The target is a carrier domain-containing protein.

Target sequence: MTSTDLAAEIHEYIVATFLDGEDGEDLTHDYDLIASGVIDSLGLVRMVSHIGRLYELPVDDLDFGPDDFRSIAAITAFIGANSRALAA

Starting nanobody, numbered sequentially like the target: QVQLVESGGGLVQAGGSLRLSCVVSGSVSGNEIIGWYRQAPGKQRELVAAILGKSALAYVDSVKGRFTISKDNAKKTVYLQMNSLKPEDTADYFCNLEYFLGPDGDVWGQGTQVTVSS

The two are predicted to dock like this:
Amino acid sequence: MTSTDLAAEIHEYIVATFLDGEDGEDLTHDYDLIASGVIDSLGLVRMVSHIGRLYELPVDDLDFGPDDFRSIAAITAFIGANSRALAA
Amino acid sequence: QVQLVESGGGLVQAGGSLRLSCVVSGSVSGNEIIGWYRQAPGKQRELVAAILGKSALAYVDSVKGRFTISKDNAKKTVYLQMNSLKPEDTADYFCNLEYFLGPDGDVWGQGTQVTVSS
């Protein structure tokens, strides 16, 4: 899976989950999802659970913070660096 | 199968502290969200705090700065440290484990009562 394909999957998830399927075209990969209020603290916890299961992230072993999930670009990079499912 | 057992509730004076424990038994992957919810008489059950892994934490605004959720993987236990308790914190407190499989996959404990007297 390419980083472009992964970013598209994350974009679709964000739009469906936090934007009710609306206004996804305005959501750039650098858009600050936390400062904008798109993702609150519970939403972040649930998103990490989702991506952790889907991409096999060892979330109990990982040290991460809000900056790792601040944008689609950051989330994509975090998954690429830590996913056991995508590792080659 | 997974079971949750809460403990640590009781009667405490306003301004006091309690620590709730939620012992998780059974087979879990470690990617589950564990949360504390509470329900006061005549109210709906509400989220208090949630934890995933060691780094993903959430709190309801009314407890921020006063309550701390944490986990000890070796003991399979999630804690809720409740400081600066107020009478409005009086409720039944429930531990919850949230599965990816949707609402029917959630596991609830039996609850532990916290009563804060003035």

All structures and effects described here were computed, not measured.

Round 1 made two changes to the binder, A58H in CDR2 and F100Y in CDR3. A58 had rested against target S41 and L42, and F100 against target H50 and R53. The predicted effect was stronger binding, and the pair became the reference. H58 kept alanine's contacts and hydrogen-bonded to S41, while Y100 held no lasting contact. Binder L52 also reached target V45. The hydrogen bond was a plausible source of the gain, but neither change was tested alone.

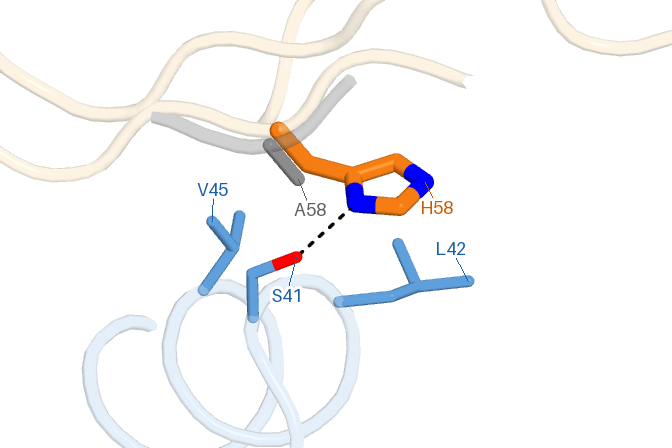
A58H near target S41, L42 and V45, with the old side chain gray, the new one orange and the target blue. Each close-up shows one of several predicted models, with close polar atoms joined by dashes; the text goes by what most predictions agree on, which may be fewer bonds.

Round 2 tried L57T in CDR2, where leucine only grazed target S41 and V45. Predicted binding fell far below the reference, and the change was dropped. The variant could not be placed on the target with confidence, which leucine's faint contacts did not explain.

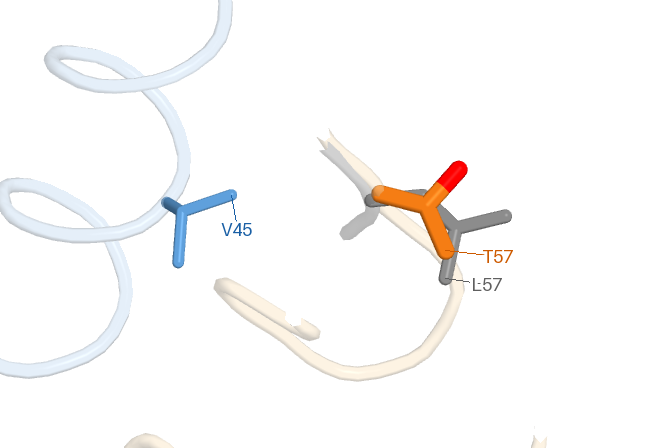
L57T overlaid on the earlier pose, beside target V45.

Round 3 tried L101G, removing a CDR3 side chain that lay against target R53. Relative to the reference, the variant was predicted to bind about the same, and it was not kept. Glycine hardly reached R53, and binder N31 lost a hydrogen bond to the target's G52 backbone. Neither contact seemed to contribute much.

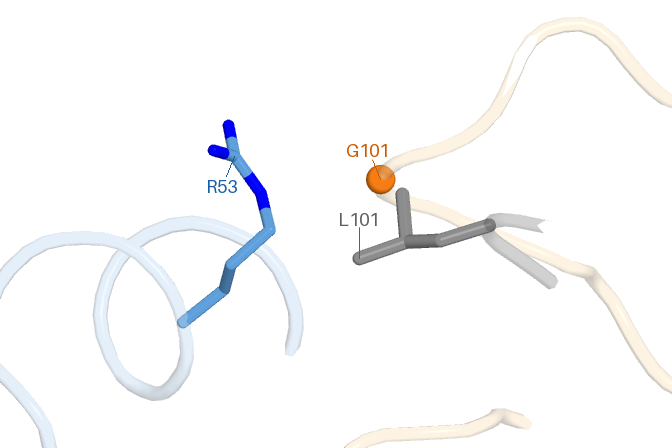
L101G beside target R53.

Round 4 tried N31S in CDR1. N31 had a backbone hydrogen bond with target S49, and both touched G52 and hydrogen-bonded to its backbone. Per the model, affinity was essentially unaltered, so the reference stood. Serine kept the S49 bond and lay against G52 and R53 without the bond to G52, again suggesting that this bond was dispensable.

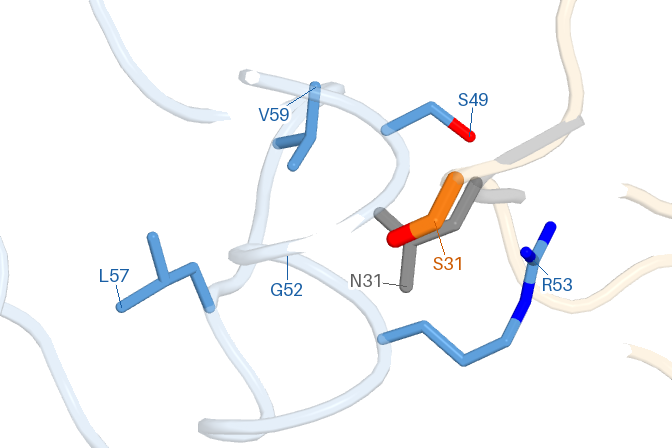
N31S among target S49, G52 and R53.

Round 5 tried N31T, replacing the same asparagine at target S49 and G52. This variant was predicted to bind tighter and became the reference. Threonine made the same contacts as serine had, so they did not explain the difference. Its extra methyl group may have fitted the helix surface more snugly or steadied the loop.

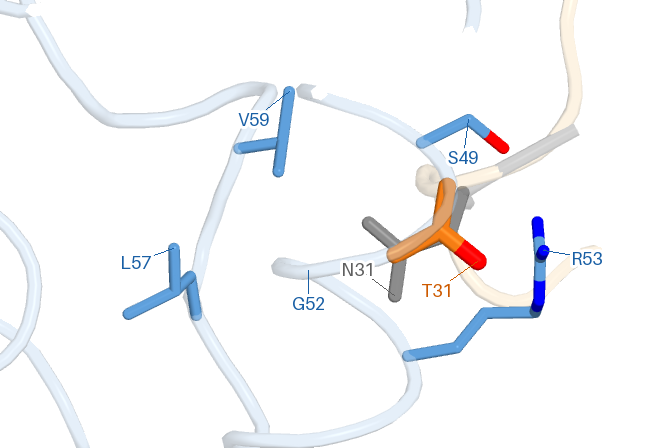
N31T among target S49, G52 and R53.

Round 6 tried T31L, replacing the threonine that bonded to target S49 and sat against G52 and R53. Binding was expected to be much weaker than the reference's, and T31 stayed. No reliable binding pose emerged. Leucine was perhaps too bulky for a site where the binder's backbone came so close to the target helix.

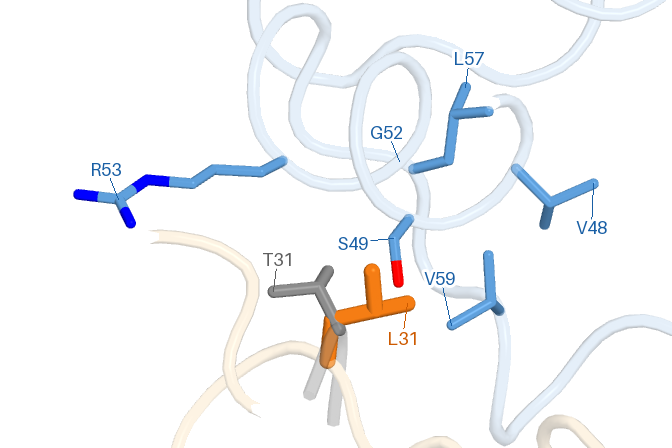
T31L near target S49, G52, R53 and V59.

Round 7 tried S55F in CDR2, where serine hydrogen-bonded to the backbone of target F64. The predicted effect was weaker binding, and the change was discarded. The ring lay on target F64, G65 and P66, but the hydrogen bond was gone and binder A56 lost touch with F64. The added bulk may have pushed its neighbor off the surface.

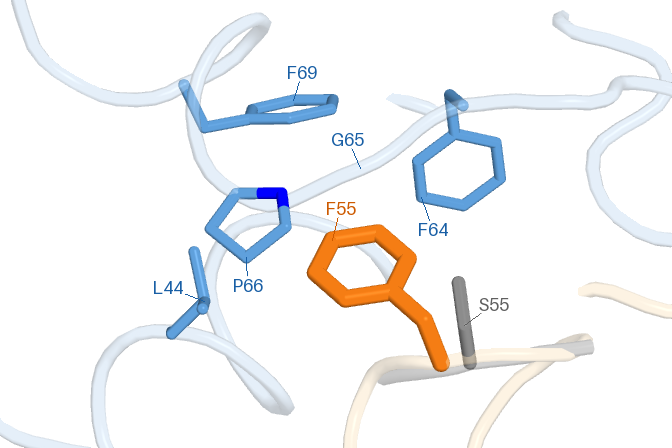
S55F near target F64, G65 and P66.

Round 8 combined G30Y and I33V in CDR1. G30 had skimmed target V59 and D60, while I33 lay across target V45, R46 and S49. Predicted binding went down against the reference, and neither change was kept. Y30 spread over target L57, P58, V59 and D60, and V33 retained only V45. Binder E98 gained packing against target R46, while binder L52 lost V45. Giving up glycine's flexibility could have strained the loop, but the two effects could not be separated.

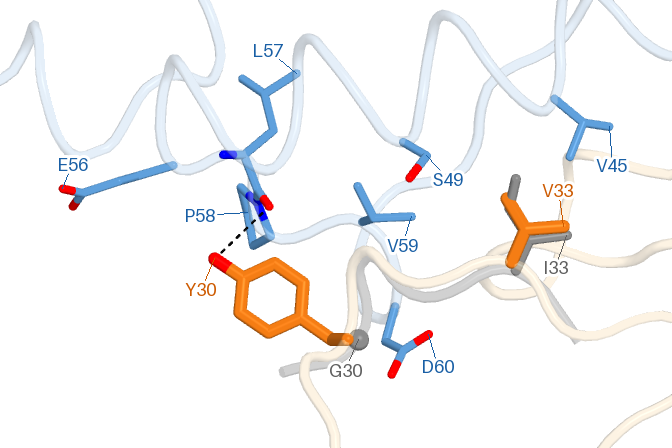
G30Y and I33V near target V45, S49 and L57 to D60.

Round 9 tried A56L in CDR2, where alanine touched target V45 and F64. Relative to the reference, it was predicted to bind better, and it was carried forward. Leucine reached target L44, V48, F64, G65 and P66. It probably filled a hydrophobic hollow between the helix and the F64 loop that alanine had left largely empty.

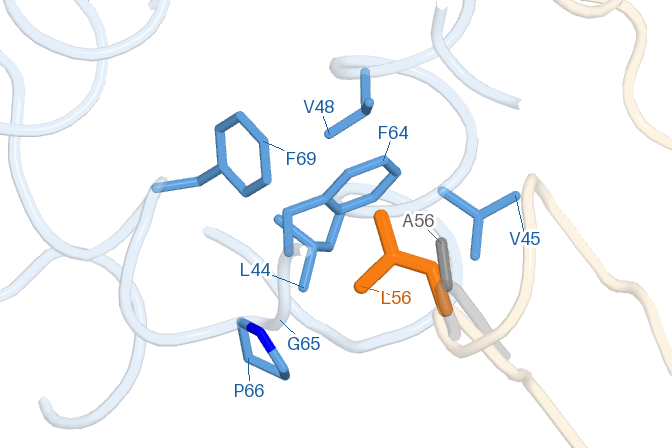
A56L among target L44, V45, V48, F64 and P66.

Round 10 paired I33V with L57T. Binder I33 still lay on target V45, R46 and S49, and binder L57 brushed S41 and V45. Per the model, the pair raised affinity, and it became the reference. V33 touched only V45, and T57 remained as marginal as leucine. Around them, binder L56 gained target V45, K54 gained D61, and E98 packed against R46, although binder S55 lost its bond to F64.

Both changes had appeared in variants that fared worse, so context evidently mattered. With L56 now present, the smaller side chains may have let the interface settle more closely, though neither could be credited alone.

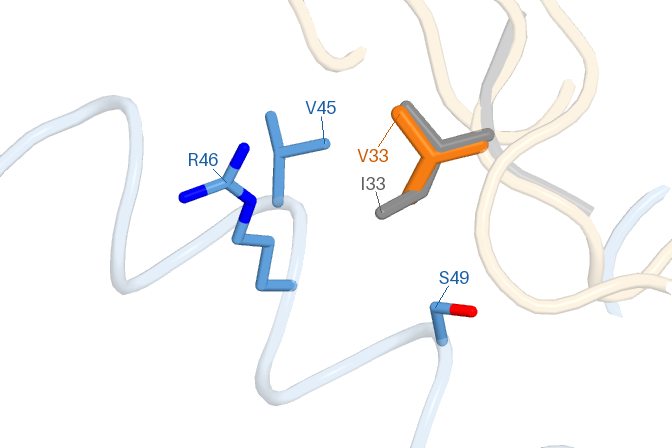
I33V beside target V45, R46 and S49.

Round 11 combined G30S with the reversal V33I. Glycine had been in faint contact with target V59 and D60, and valine rested on V45. The variant was predicted to bind more weakly than the reference and was set aside. S30 hydrogen-bonded to the V59 backbone and touched D60, and I33 regained R46 and S49. However, binder L56 lost target P66, and binder E98 stopped packing on R46. The new contacts may have come at the expense of a better fit elsewhere.

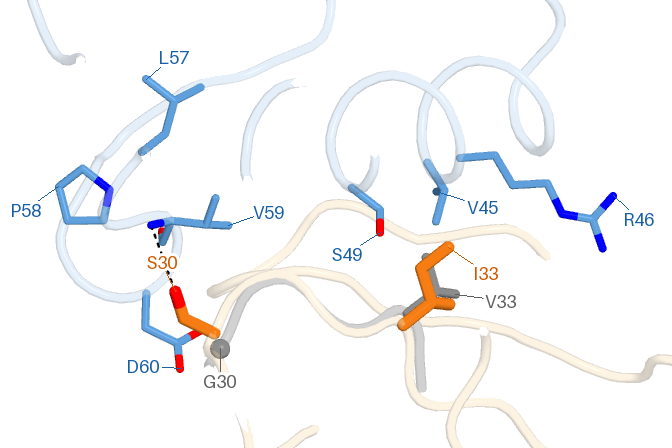
V33I and G30S near target V45, R46, S49, V59 and D60.

Round 12 combined L56R with E98W in CDR3. L56 had nestled among target L44, V45, V48, F64 and P66, while E98 lay against target R46 and formed a salt bridge with it. Expected binding was far weaker than the reference's, and both changes were dropped. The prediction gave no trustworthy pose. Putting a charge in the hydrophobic hollow, removing the salt bridge, or both could have been responsible.

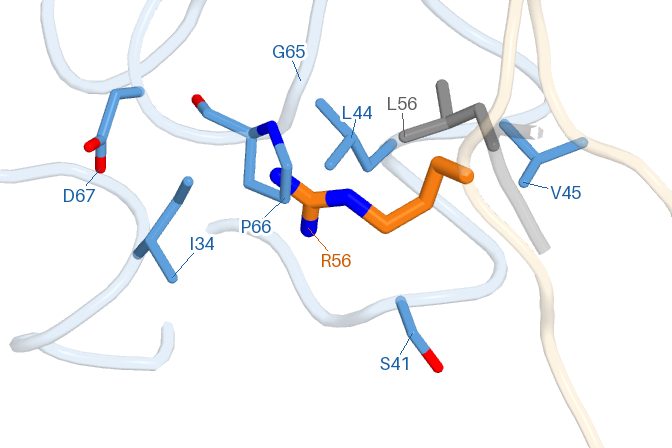
L56R overlaid on the earlier pose, near target L44, V45 and P66.

Round 13 tried Y99G in CDR3, where tyrosine leaned on target R53. The predicted effect was neither stronger nor weaker binding, so Y99 stayed. Glycine made no persistent contact. As with L101G, packing against this arginine appeared to be worth little, perhaps because its long side chain was exposed and mobile.

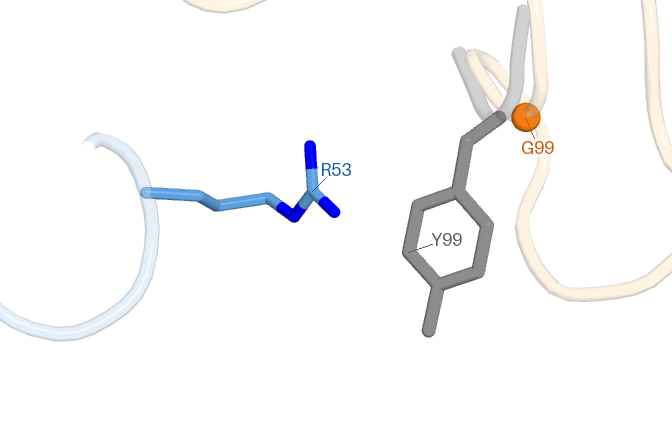
Y99G beside target R53.

Round 14 tried T31I, at the threonine that bonded to target S49 and touched G52 and R53. Predicted binding dropped below the reference, and the change was not kept. Isoleucine preserved those contacts and added target V59, but binder E98 lost its packing on R46. Taken with the leucine result, this suggested that the site suited a compact polar residue better than a larger hydrophobic one.

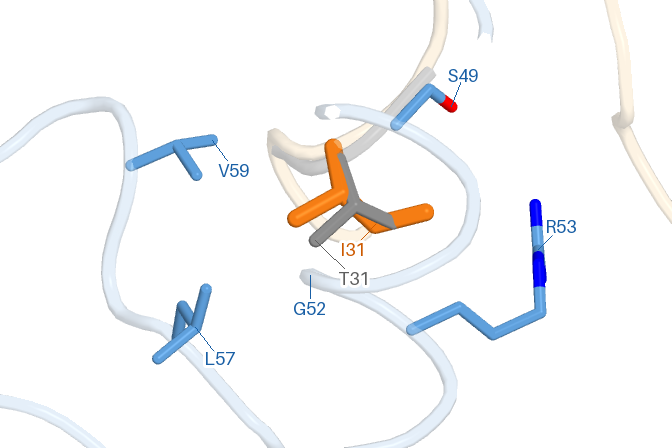
T31I near target S49, G52, R53 and V59.

Round 15 tried L56Q, replacing the leucine held by target L44, V45, V48, F64 and P66. Relative to the reference, it was predicted to bind worse, and L56 remained. Glutamine touched only L44 and F64, while binder K54 picked up target D60. Although close to leucine in size, glutamine carries a polar amide that probably suited this oily surface poorly.

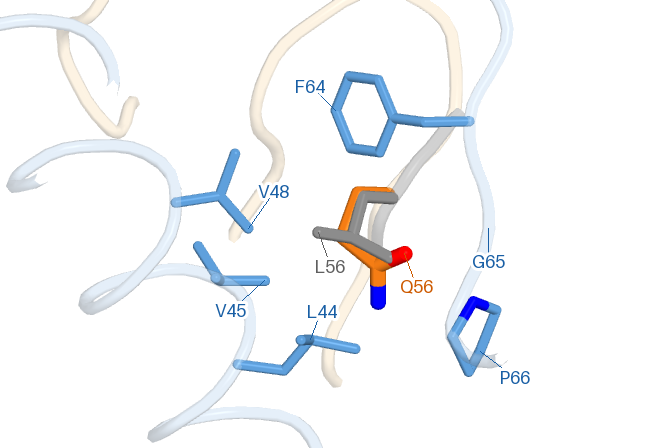
L56Q among target L44, V45, V48, F64 and P66.

Round 16 combined V33I and Y99D. Valine had touched target V45, and tyrosine target R53. Per the model, affinity stayed about level, and the reference was retained. I33 again extended to R46 and S49, while D99 scarcely met R53 and formed no salt bridge despite its opposite charge. Unless the changes offset each other, position 33 accepted either branched residue, which hinted that G30S had been the costlier change in round 11.

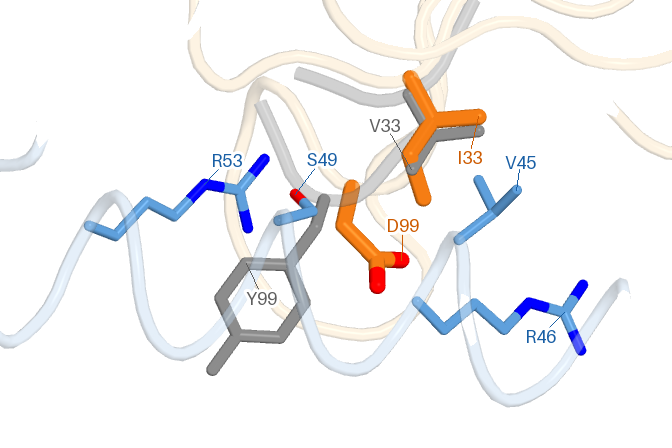
V33I and Y99D near target V45, R46, S49 and R53.

Round 17 combined L52G and K54R in CDR2. L52 had covered target V45, V48, S49 and V59, while K54 touched target D61 and formed a salt bridge with D63. The variant was predicted to bind far more weakly than the reference and was discarded. R54 kept the salt bridge, packed on F64 and made hydrogen bonds involving the backbone at D60, L62 and F64. G52 of the binder barely reached V45.

Nearby, binder V33 gained target R46, but T31 lost R53, and L56 lost L44 and V45. The likeliest reading was that removing leucine left a hydrophobic gap for which the new polar contacts could not compensate, although neither change was isolated.

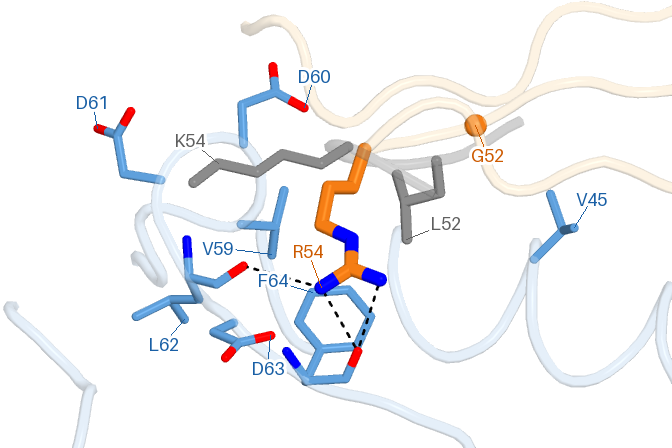
K54R and L52G near target V45 and V59 to F64.

Round 18 tried L56K alone, at the leucine lodged among target L44, V45, V48, F64 and P66. Binding was expected to be much weaker than the reference's, and the change was rejected. No dependable pose was found. Burying lysine's charge among nonpolar residues was probably costly, which also suggested that L56R could have been enough to account for round 12.

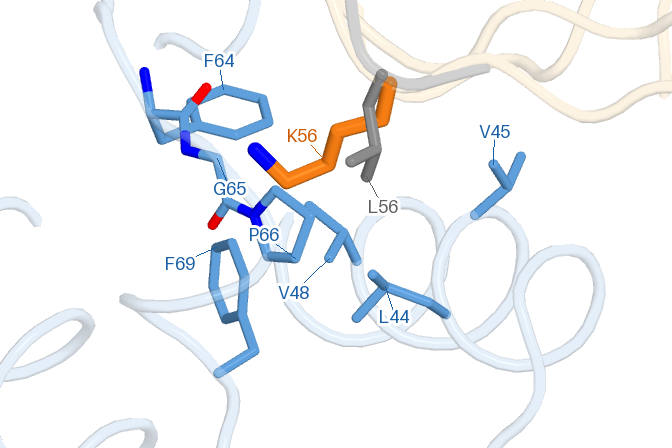
L56K overlaid on the earlier pose, among target L44, V45, V48, F64 and P66.

Round 19 tried G53D in CDR2, where glycine lightly touched target V59 and D60. The predicted effect on binding was negligible, and the reference stood. D53 lay against target F64, and binder S55 recovered its bond to the F64 backbone. Meanwhile, binder L52 lost target V45, and K54 lost both its D61 contact and its D63 salt bridge. These gains and losses may have roughly cancelled.

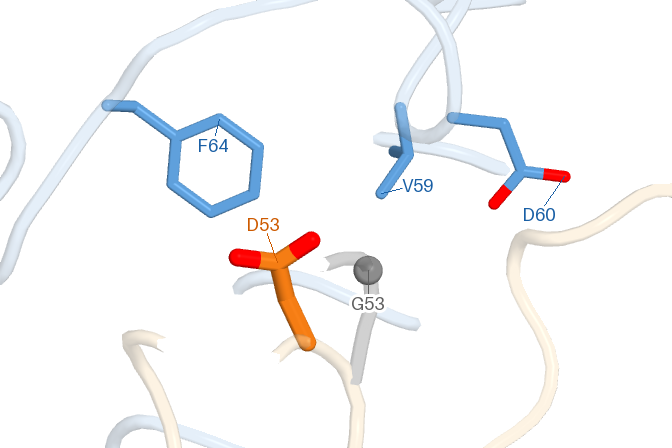
G53D near target V59, D60 and F64.

The best design overall was the one from round 10, carrying N31T, I33V, A56L, L57T, A58H and F100Y. It had a confidently modelled interface and was predicted to bind far better than the starting nanobody.

Final sequence: QVQLVESGGGLVQAGGSLRLSCVVSGSVSGTEVIGWYRQAPGKQRELVAAILGKSLTHYVDSVKGRFTISKDNAKKTVYLQMNSLKPEDTADYFCNLEYYLGPDGDVWGQGTQVTVSS

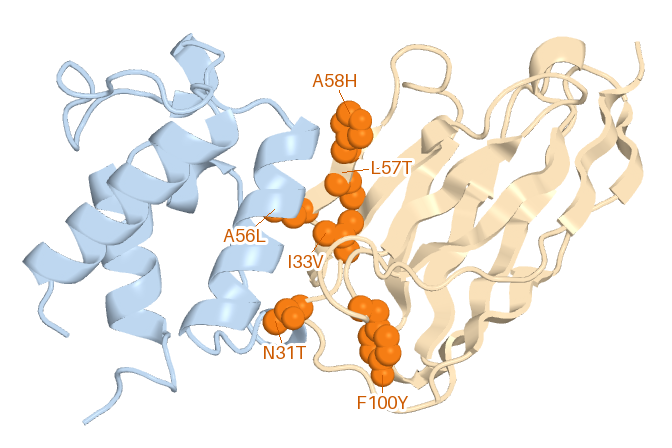
The final complex, with the target pale blue, the binder pale orange and the side chains that differ from the start as orange spheres.

Against this target, the predictions favored a binder that covered the hydrophobic surface formed by L44, V45, V48, V59, F64 and P66. CDR2 did most of that work, through leucine at binder position 56 and, on less direct evidence, leucine at 52. Valine or isoleucine at binder position 33 covered target V45, and framework L47 rested on target L42. At binder position 31, the favored side chain was a compact threonine, lying against target G52 and R53 and leaving room for the backbone bond to S49.

Polar partners surrounded this core. Binder H58 hydrogen-bonded to target S41, and binder K54, K71 and E98 formed salt bridges with target D63, D60 and R46, respectively, though their individual worth was not established. CDR3 packing against target R53 appeared to matter little.

The predictions argued against polar or charged residues at binder position 56, larger hydrophobic ones at 31, and a bulky ring at 55. Variants that replaced G30, L52 or E98 also fared worse, always alongside another change. Threonine at 57 was favored only in the company of V33 and L56. Added contacts were a poor guide by themselves, and the favored designs were those that kept the hydrophobic core closely packed.